# Side-chain changes in a minibinder against a MICOS complex subunit

The binder covers a largely hydrophobic surface of a MICOS complex subunit from Coemansia, formed by helices and neighboring loops and dotted with serines and threonines. Two helices of the 65-residue binder lie across it. All structures and effects described here are computed by modelling, not measured.

Target sequence: MQPRVVYEGGLTKAAKVMKLASIASFVGASAAVPFFFTGDSAVPSAARTILALTTIGMTGSSTGIVTWALRPYITSISVLSTEEITAQTPLLVETMTVLAQPKVRLVFPEQLKPATQPLSSWVVDEISQELNDKAAKVLEEVNKGRKRLVTVAKPGDLFYAHMEGGLGSEMEQIIAVAGPSQA

Starting binder: WKLERILKILFEFQVELGKKLVKLFFLFKNAKDEDEAEELLEEAKELIELFFKEYGEFFEEIEED

Backbone model:
Amino acid sequence: MQPRVVYEGGLTKAAKVMKLASIASFVGASAAVPFFFTGDSAVPSAARTILALTTIGMTGSSTGIVTWALRPYITSISVLSTEEITAQTPLLVETMTVLAQPKVRLVFPEQLKPATQPLSSWVVDEISQELNDKAAKVLEEVNKGRKRLVTVAKPGDLFYAHMEGGLGSEMEQIIAVAGPSQA
Amino acid sequence: WKLERILKILFEFQVELGKKLVKLFFLFKNAKDEDEAEELLEEAKELIELFFKEYGEFFEEIEED
């Protein structure tokens, strides 16, 4: 009842499909590798080993790069308050796991500082003493009945949100109350 | 827009990787002697070259960010 969505990533579907395709490619390639070592084939043993390493290496590297590039991408942001959004309003920020599953983290706008890392808008800063106590209460309430538990965002976590045009008023409020934000 | 372009580069690489892997599998299945095995290894070399070309473009886009 409490959480309401104030932001959805415009490329969420495309990003999810891309990640799943890379994983499917890696799994498919890994399943095909034993085929290189069975049956009657004119291909020498050394060549089969090179093919196996190439196949696994290329698909694995591709999956790793896709996973790394998409790790900060925010698929949605939800707020837990019906009141005006402040720097202390708890936010539930959703990103994707390695397997394209939802990962939800609790963060406060006060913690969000401009990121210098590529493909990122925000980096999570240290939580204040008073917000730490608030976070514990919020987590206890939010995690009632959930299978995938919400965790607290850690200092150094990276997030990317598209901040140009078409934003709802609440998302604009979040951007305004975050630490120094980027254009 | 930077992220969309990067995703396009990654997507195009996934498509080309898939095509090359299917071709490698087909060549492996039909290899009859060492000459055909050598052709297979050349195709694997081409896959490695494709990887470095495409991810070179990817990392150049990231560096501009």

Each step alters the binder and is compared with the running best, initially the starting design.

## p.Leu47Ala

Leu47, in the binder's second helix, rests on target Met58. With alanine here, predicted binding is essentially unchanged, and the starting design stays. Ala47 still reaches Met58, suggesting that a large side chain is dispensable.

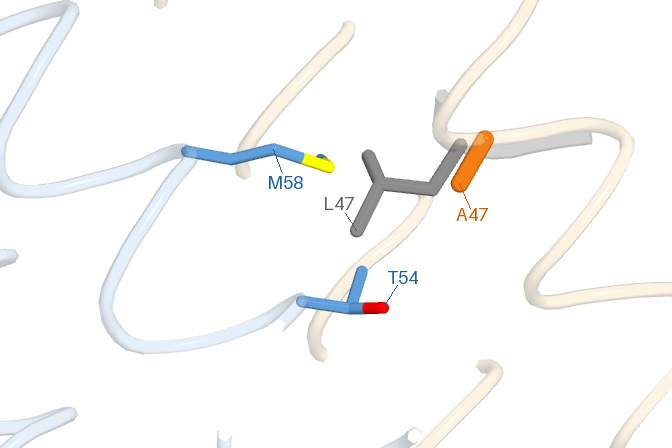
p.Leu47Ala beside target Thr54 and Met58, with the old side chain gray, the new one orange and target residues blue. Throughout, dashed lines are the polar contacts of just the one model drawn; only those that persist from model to model count as bonds in the text.

## p.Phe13Ser and p.Phe58Ile

Binder Phe13, in the first helix, contacts target Ser62, while Phe58, in the second, lies against target Ile65 and Trp68. The pair is predicted to impair binding and is dropped. The binder cannot be placed reliably, so lost aromatic packing is only a possible cause.

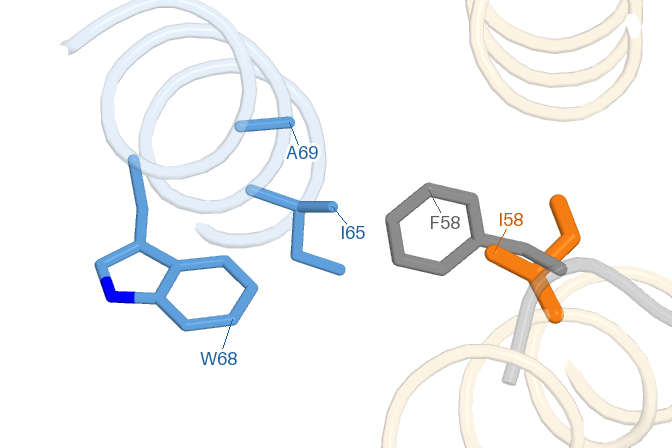
p.Phe58Ile near target Ile65, Trp68 and Ala69.

## p.Leu3Met

Near the binder's N-terminus, Leu3 meets target Tyr73 and Tyr160. Predicted affinity increases with methionine, which enters the running best. Met3 keeps both tyrosines and adds target Leu11 and Leu119, probably because its longer, flexible chain reaches further among these hydrophobic groups.

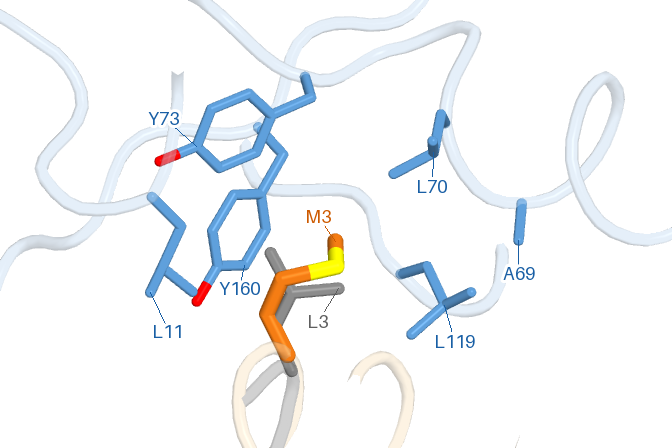
p.Leu3Met among target Leu11, Tyr73, Leu119 and Tyr160.

## p.Phe11Tyr, p.Leu21Ser and p.Phe58Leu

Binder Phe11 touches target Met18, Leu21 touches target Thr55, and Phe58 touches target Ile65 and Trp68. Together the changes are computed to be strongly unfavorable and are discarded. No dependable binding arrangement emerges. Added polarity at positions 11 and 21, or the loss of the ring at 58, could be responsible.

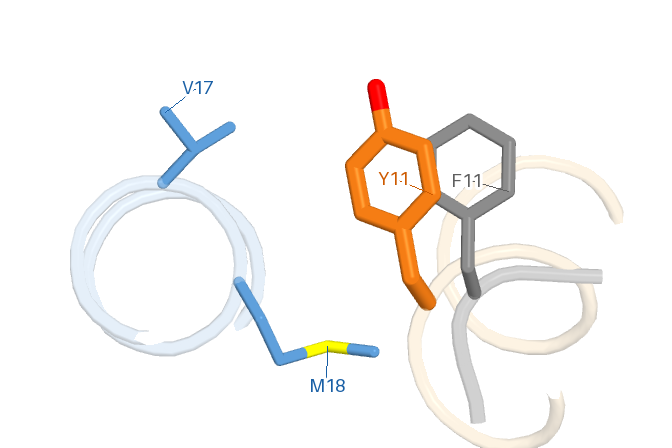
p.Phe11Tyr beside target Val17 and Met18.

## p.Leu24Tyr and p.Phe51Tyr

Binder Leu24 grazes target Leu51, and binder Phe51 lies on target Met58 and Ser61. Predicted binding is reduced, leaving the running best as it was. The modelled complex is too uncertain to give contacts; crowding at position 24 or a buried hydroxyl at either site might explain the loss.

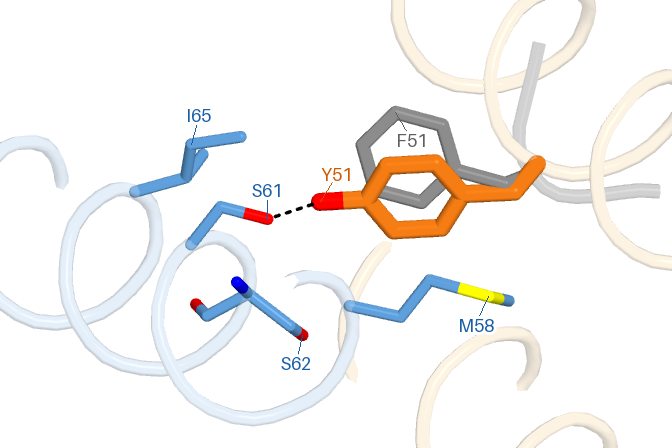
p.Phe51Tyr near target Met58, Ser61, Ser62 and Ile65.

## p.Ile6Val, p.Gln14Asn and p.Glu63Tyr

Binder Ile6 contacts target Leu119. Binder Gln14 sits against target Met18, Ala21 and Ser22 and hydrogen-bonds to Ser25 and Ser62, while binder Glu63 has no stable partner. The combination is predicted to improve binding, and all three changes are carried forward.

Val6 retains Leu119, the shorter Asn14 keeps Met18 and the Ser62 hydrogen bond, and Tyr63 reaches target Pro118. Aromatic rings pack well against proline, which could account for the gain, although no change is isolated here.

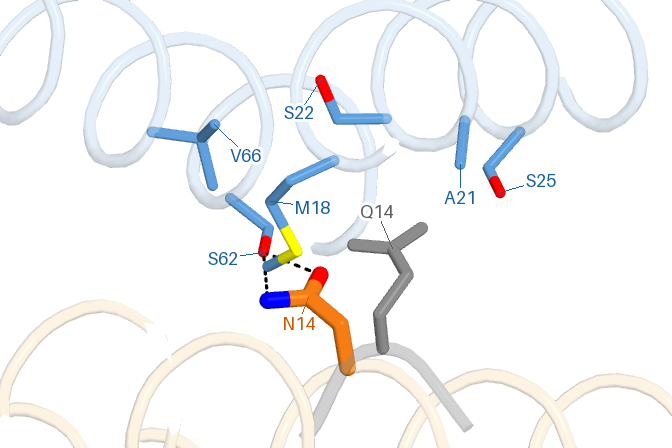
p.Gln14Asn among target Met18, Ser22, Ser25 and Ser62.

## p.Ala37Ile

Early in the binder's second helix, Ala37 touches target Val43. Isoleucine is computed to be favorable and joins the running best. It spans target Ala42, Val43 and Pro44, apparently covering a nonpolar stretch of loop that alanine leaves partly open.

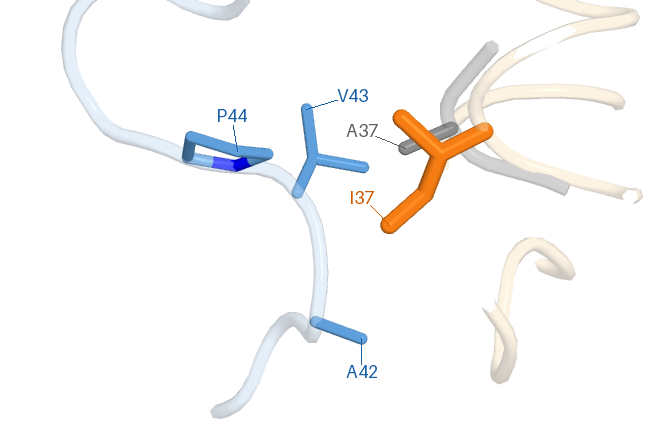
p.Ala37Ile at the target loop carrying Ala42, Val43 and Pro44.

## p.Leu24Phe

In the running best, binder Leu24 leans on target Leu51. Predicted affinity decreases sharply with phenylalanine, so leucine stays. The ring still meets Leu51, but binder Leu17 and Ile48 lose target Met58, and binder Phe28 loses target Ser41. The extra bulk probably disturbs the surrounding fit, as it may have with tyrosine.

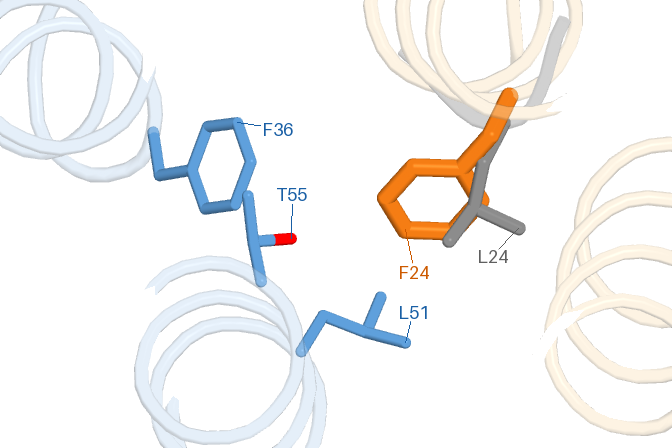
p.Leu24Phe near target Phe36, Leu51 and Thr55.

## p.Lys2Ala, p.Phe28Ala and p.Ala31Val

Binder Lys2 forms a salt bridge with target Glu164, and binder Phe28 nestles among target Phe36, Ser41, Val43, Arg48 and Leu51. Ala31, in the binder's connecting loop, brushes target Ala42 and Val43. Predicted binding is greatly reduced, and the set is rejected.

The salt bridge disappears, Ala28 offers only a backbone hydrogen bond to Ser41, and Val31 settles on Val43. Emptying the ring's pocket is a likely cause, though it cannot be separated from the other changes.

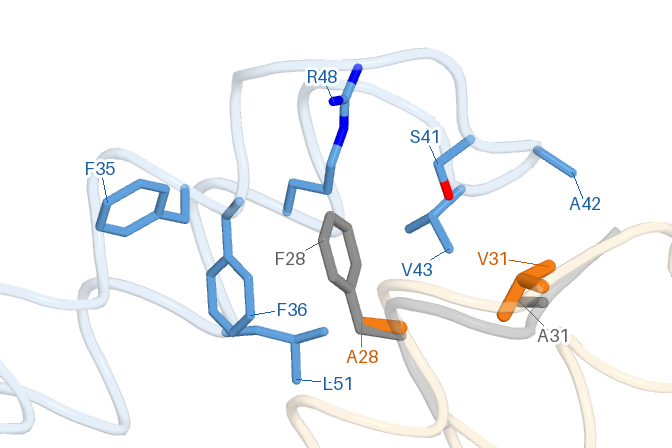
p.Phe28Ala and p.Ala31Val near target Phe36, Ser41, Val43, Arg48 and Leu51.

## p.Glu4Arg and p.Tyr63Phe

At opposite ends of the binder, Glu4 contacts target Leu11 and Tyr63 contacts target Pro118. The pair is computed to be unfavorable and is not retained. Arg4 only skims Leu11, while Phe63 stays on Pro118. These small differences do not reveal whether the reversed charge or the missing hydroxyl matters.

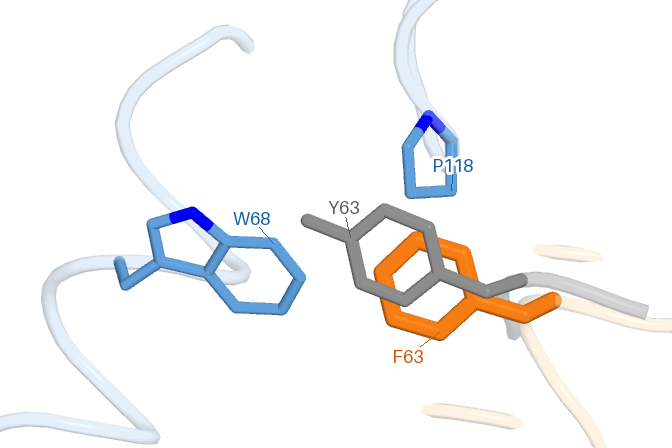
p.Tyr63Phe beside target Trp68 and Pro118.

## p.Ile62Val

Binder Ile62 lies against target Trp68 and Leu119. Valine leaves predicted affinity about level, so isoleucine remains. Val62 holds both partners and also touches target Pro118, suggesting that either branched side chain suits this site.

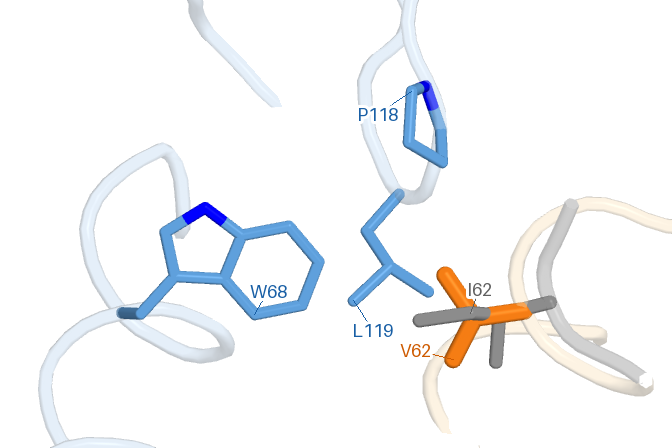
p.Ile62Val near target Trp68, Pro118 and Leu119.

## p.Glu16Phe and p.Ala44Val

Binder Glu16 makes no lasting contact with the target, and binder Ala44 only just reaches target Leu51. Predicted binding is improved, and both changes are kept. Val44 now sits firmly against Leu51, plausibly filling a small gap. Phe16 finds no steady target partner, but an indirect contribution cannot be excluded.

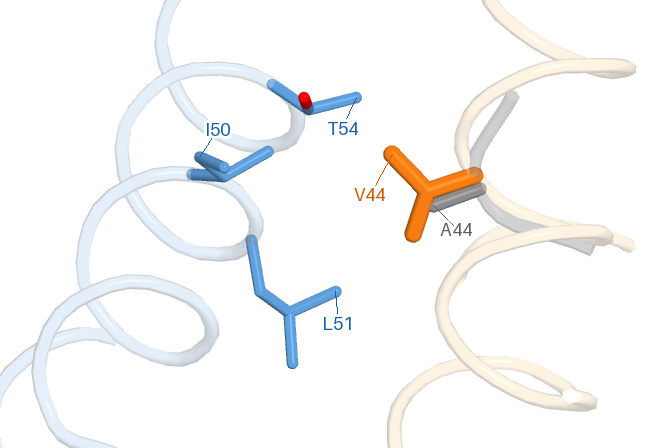
p.Ala44Val beside target Ile50, Leu51 and Thr54.

## p.Lys20Ser and p.Ile62Val

Binder Lys20 has no consistent target contact, whereas Ile62 touches target Trp68 and Leu119. Predicted binding is practically unchanged, and neither change is adopted. Ser20 likewise lacks a partner, and Val62 again adds target Pro118. Since valine alone is neutral, the serine probably has little effect.

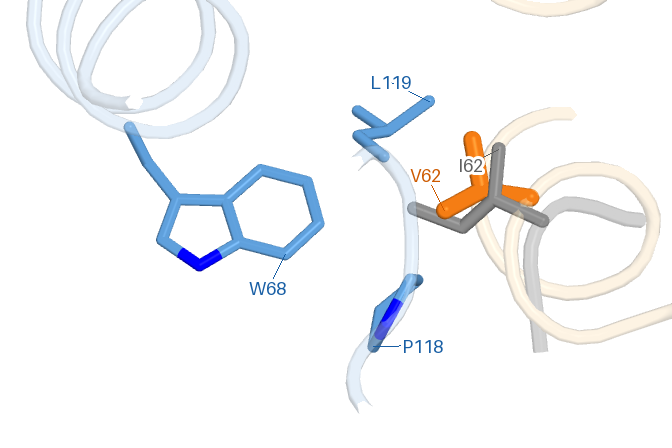
p.Ile62Val with target Trp68, Pro118 and Leu119.

## p.Tyr55Val

Binder Tyr55 hydrogen-bonds to target Ser62 and rests against both that residue and Ile65. Valine is predicted to impair binding, so tyrosine is retained. Val55 keeps only Ile65. The site seems to reward a side chain that combines nonpolar bulk with a polar tip able to reach the serine.

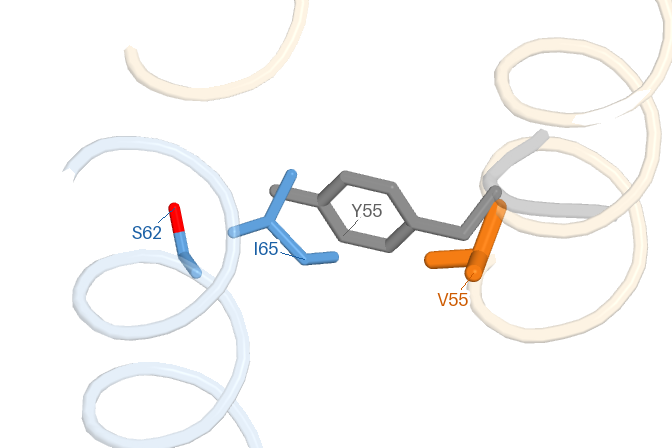
p.Tyr55Val near target Ser62 and Ile65.

## p.Glu12Asp

Glu12, in the binder's first helix, has no regular partner on the target. The change to aspartate is computed to be neutral, and the running best stands. Asp12 preserves the charge and also stays clear of the target, which probably explains the indifference.

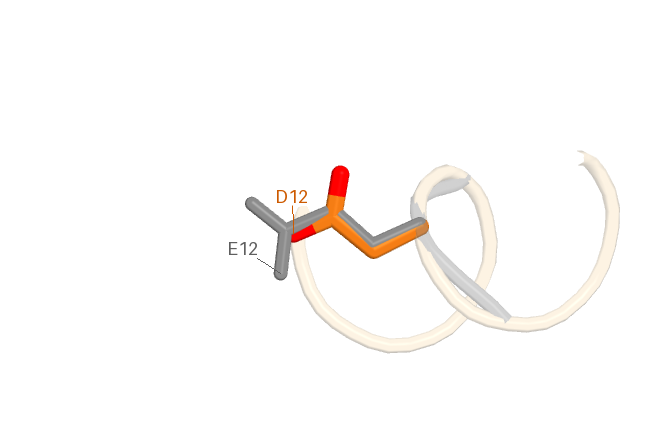
p.Glu12Asp, with no target residue close enough to be drawn.

## p.Leu17Ala and p.Leu21Val

Binder Leu17 contacts target Met58, while Leu21 lightly touches target Thr55 and Thr59. Predicted affinity decreases steeply, and both leucines stay. Ala17 still meets Met58 and Val21 grazes Thr55, but binder Ile48 loses Met58 and binder Tyr55 loses target Ser62, hydrogen bond included. Shrinking these first-helix residues together may unsettle the second helix.

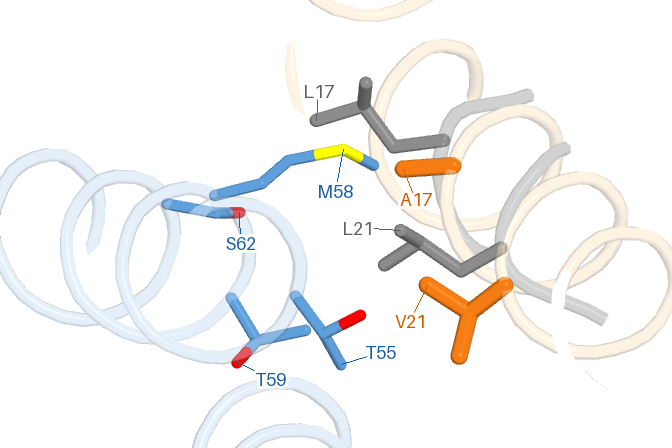
p.Leu17Ala and p.Leu21Val facing target Thr55, Met58, Thr59 and Ser62.

## p.Leu24Ile

Binder Leu24 sits against target Leu51. With isoleucine, predicted binding is about the same, and the change is not taken up. Ile24 touches Leu51 more lightly, and binder Leu41 loses target Ala47. Alongside the aromatic variants, this suggests that size matters more here than branching.

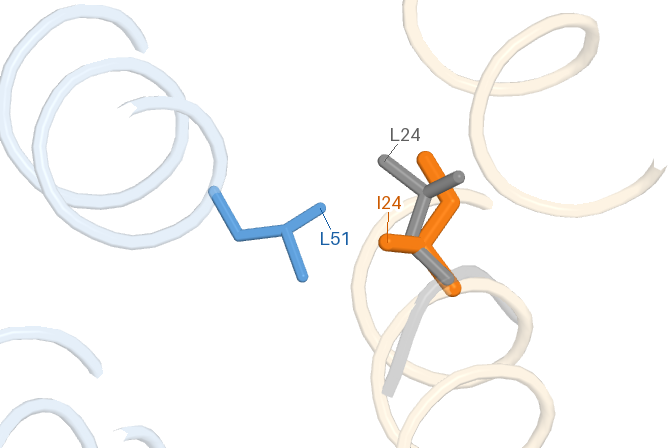
p.Leu24Ile beside target Leu51.

## The resulting design

The best design overall carries p.Leu3Met, p.Ile6Val, p.Gln14Asn, p.Glu16Phe, p.Ala37Ile, p.Ala44Val and p.Glu63Tyr. Its predicted binding is greatly improved over the start, and its interface is modelled with confidence.

Final binder: WKMERVLKILFEFNVFLGKKLVKLFFLFKNAKDEDEIEELLEEVKELIELFFKEYGEFFEEIYED

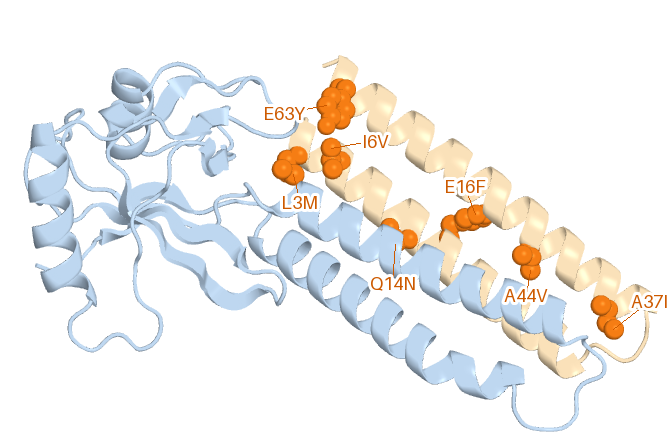
The whole final complex, with the target pale blue, the binder pale orange and side chains that differ from the start as orange spheres.

## What the predictions favor

The predictions favor close hydrophobic packing along both binder helices. The clearest single gains come from flexible Met3, among target Leu11, Tyr73 and Tyr160, and branched Ile37, over the target loop from Ala42 to Pro44. Target Leu51 suits a leucine-sized aliphatic residue at binder position 24. Near target Ser62, the models favor polar groups, with hydrogen bonds from binder Tyr55 and Asn14, though only Tyr55 is tested alone.

Combined changes give more tentative support to binder Val44 on target Leu51, Tyr63 on target Pro118, Phe28 in the pocket beside target Phe36, and full-sized leucines at 17 and 21 near target Met58 and Thr55. Binder positions 12, 20, 47 and 62 tolerate the smaller residues tried.

The predictions argue against a ring at binder position 24, valine at 55, and shortening Leu17 and Leu21 together. They also counsel caution in removing the rings at 13, 28 or 58, or adding hydroxyls at 11 or 51, since every combination that does so is computed to be unfavorable.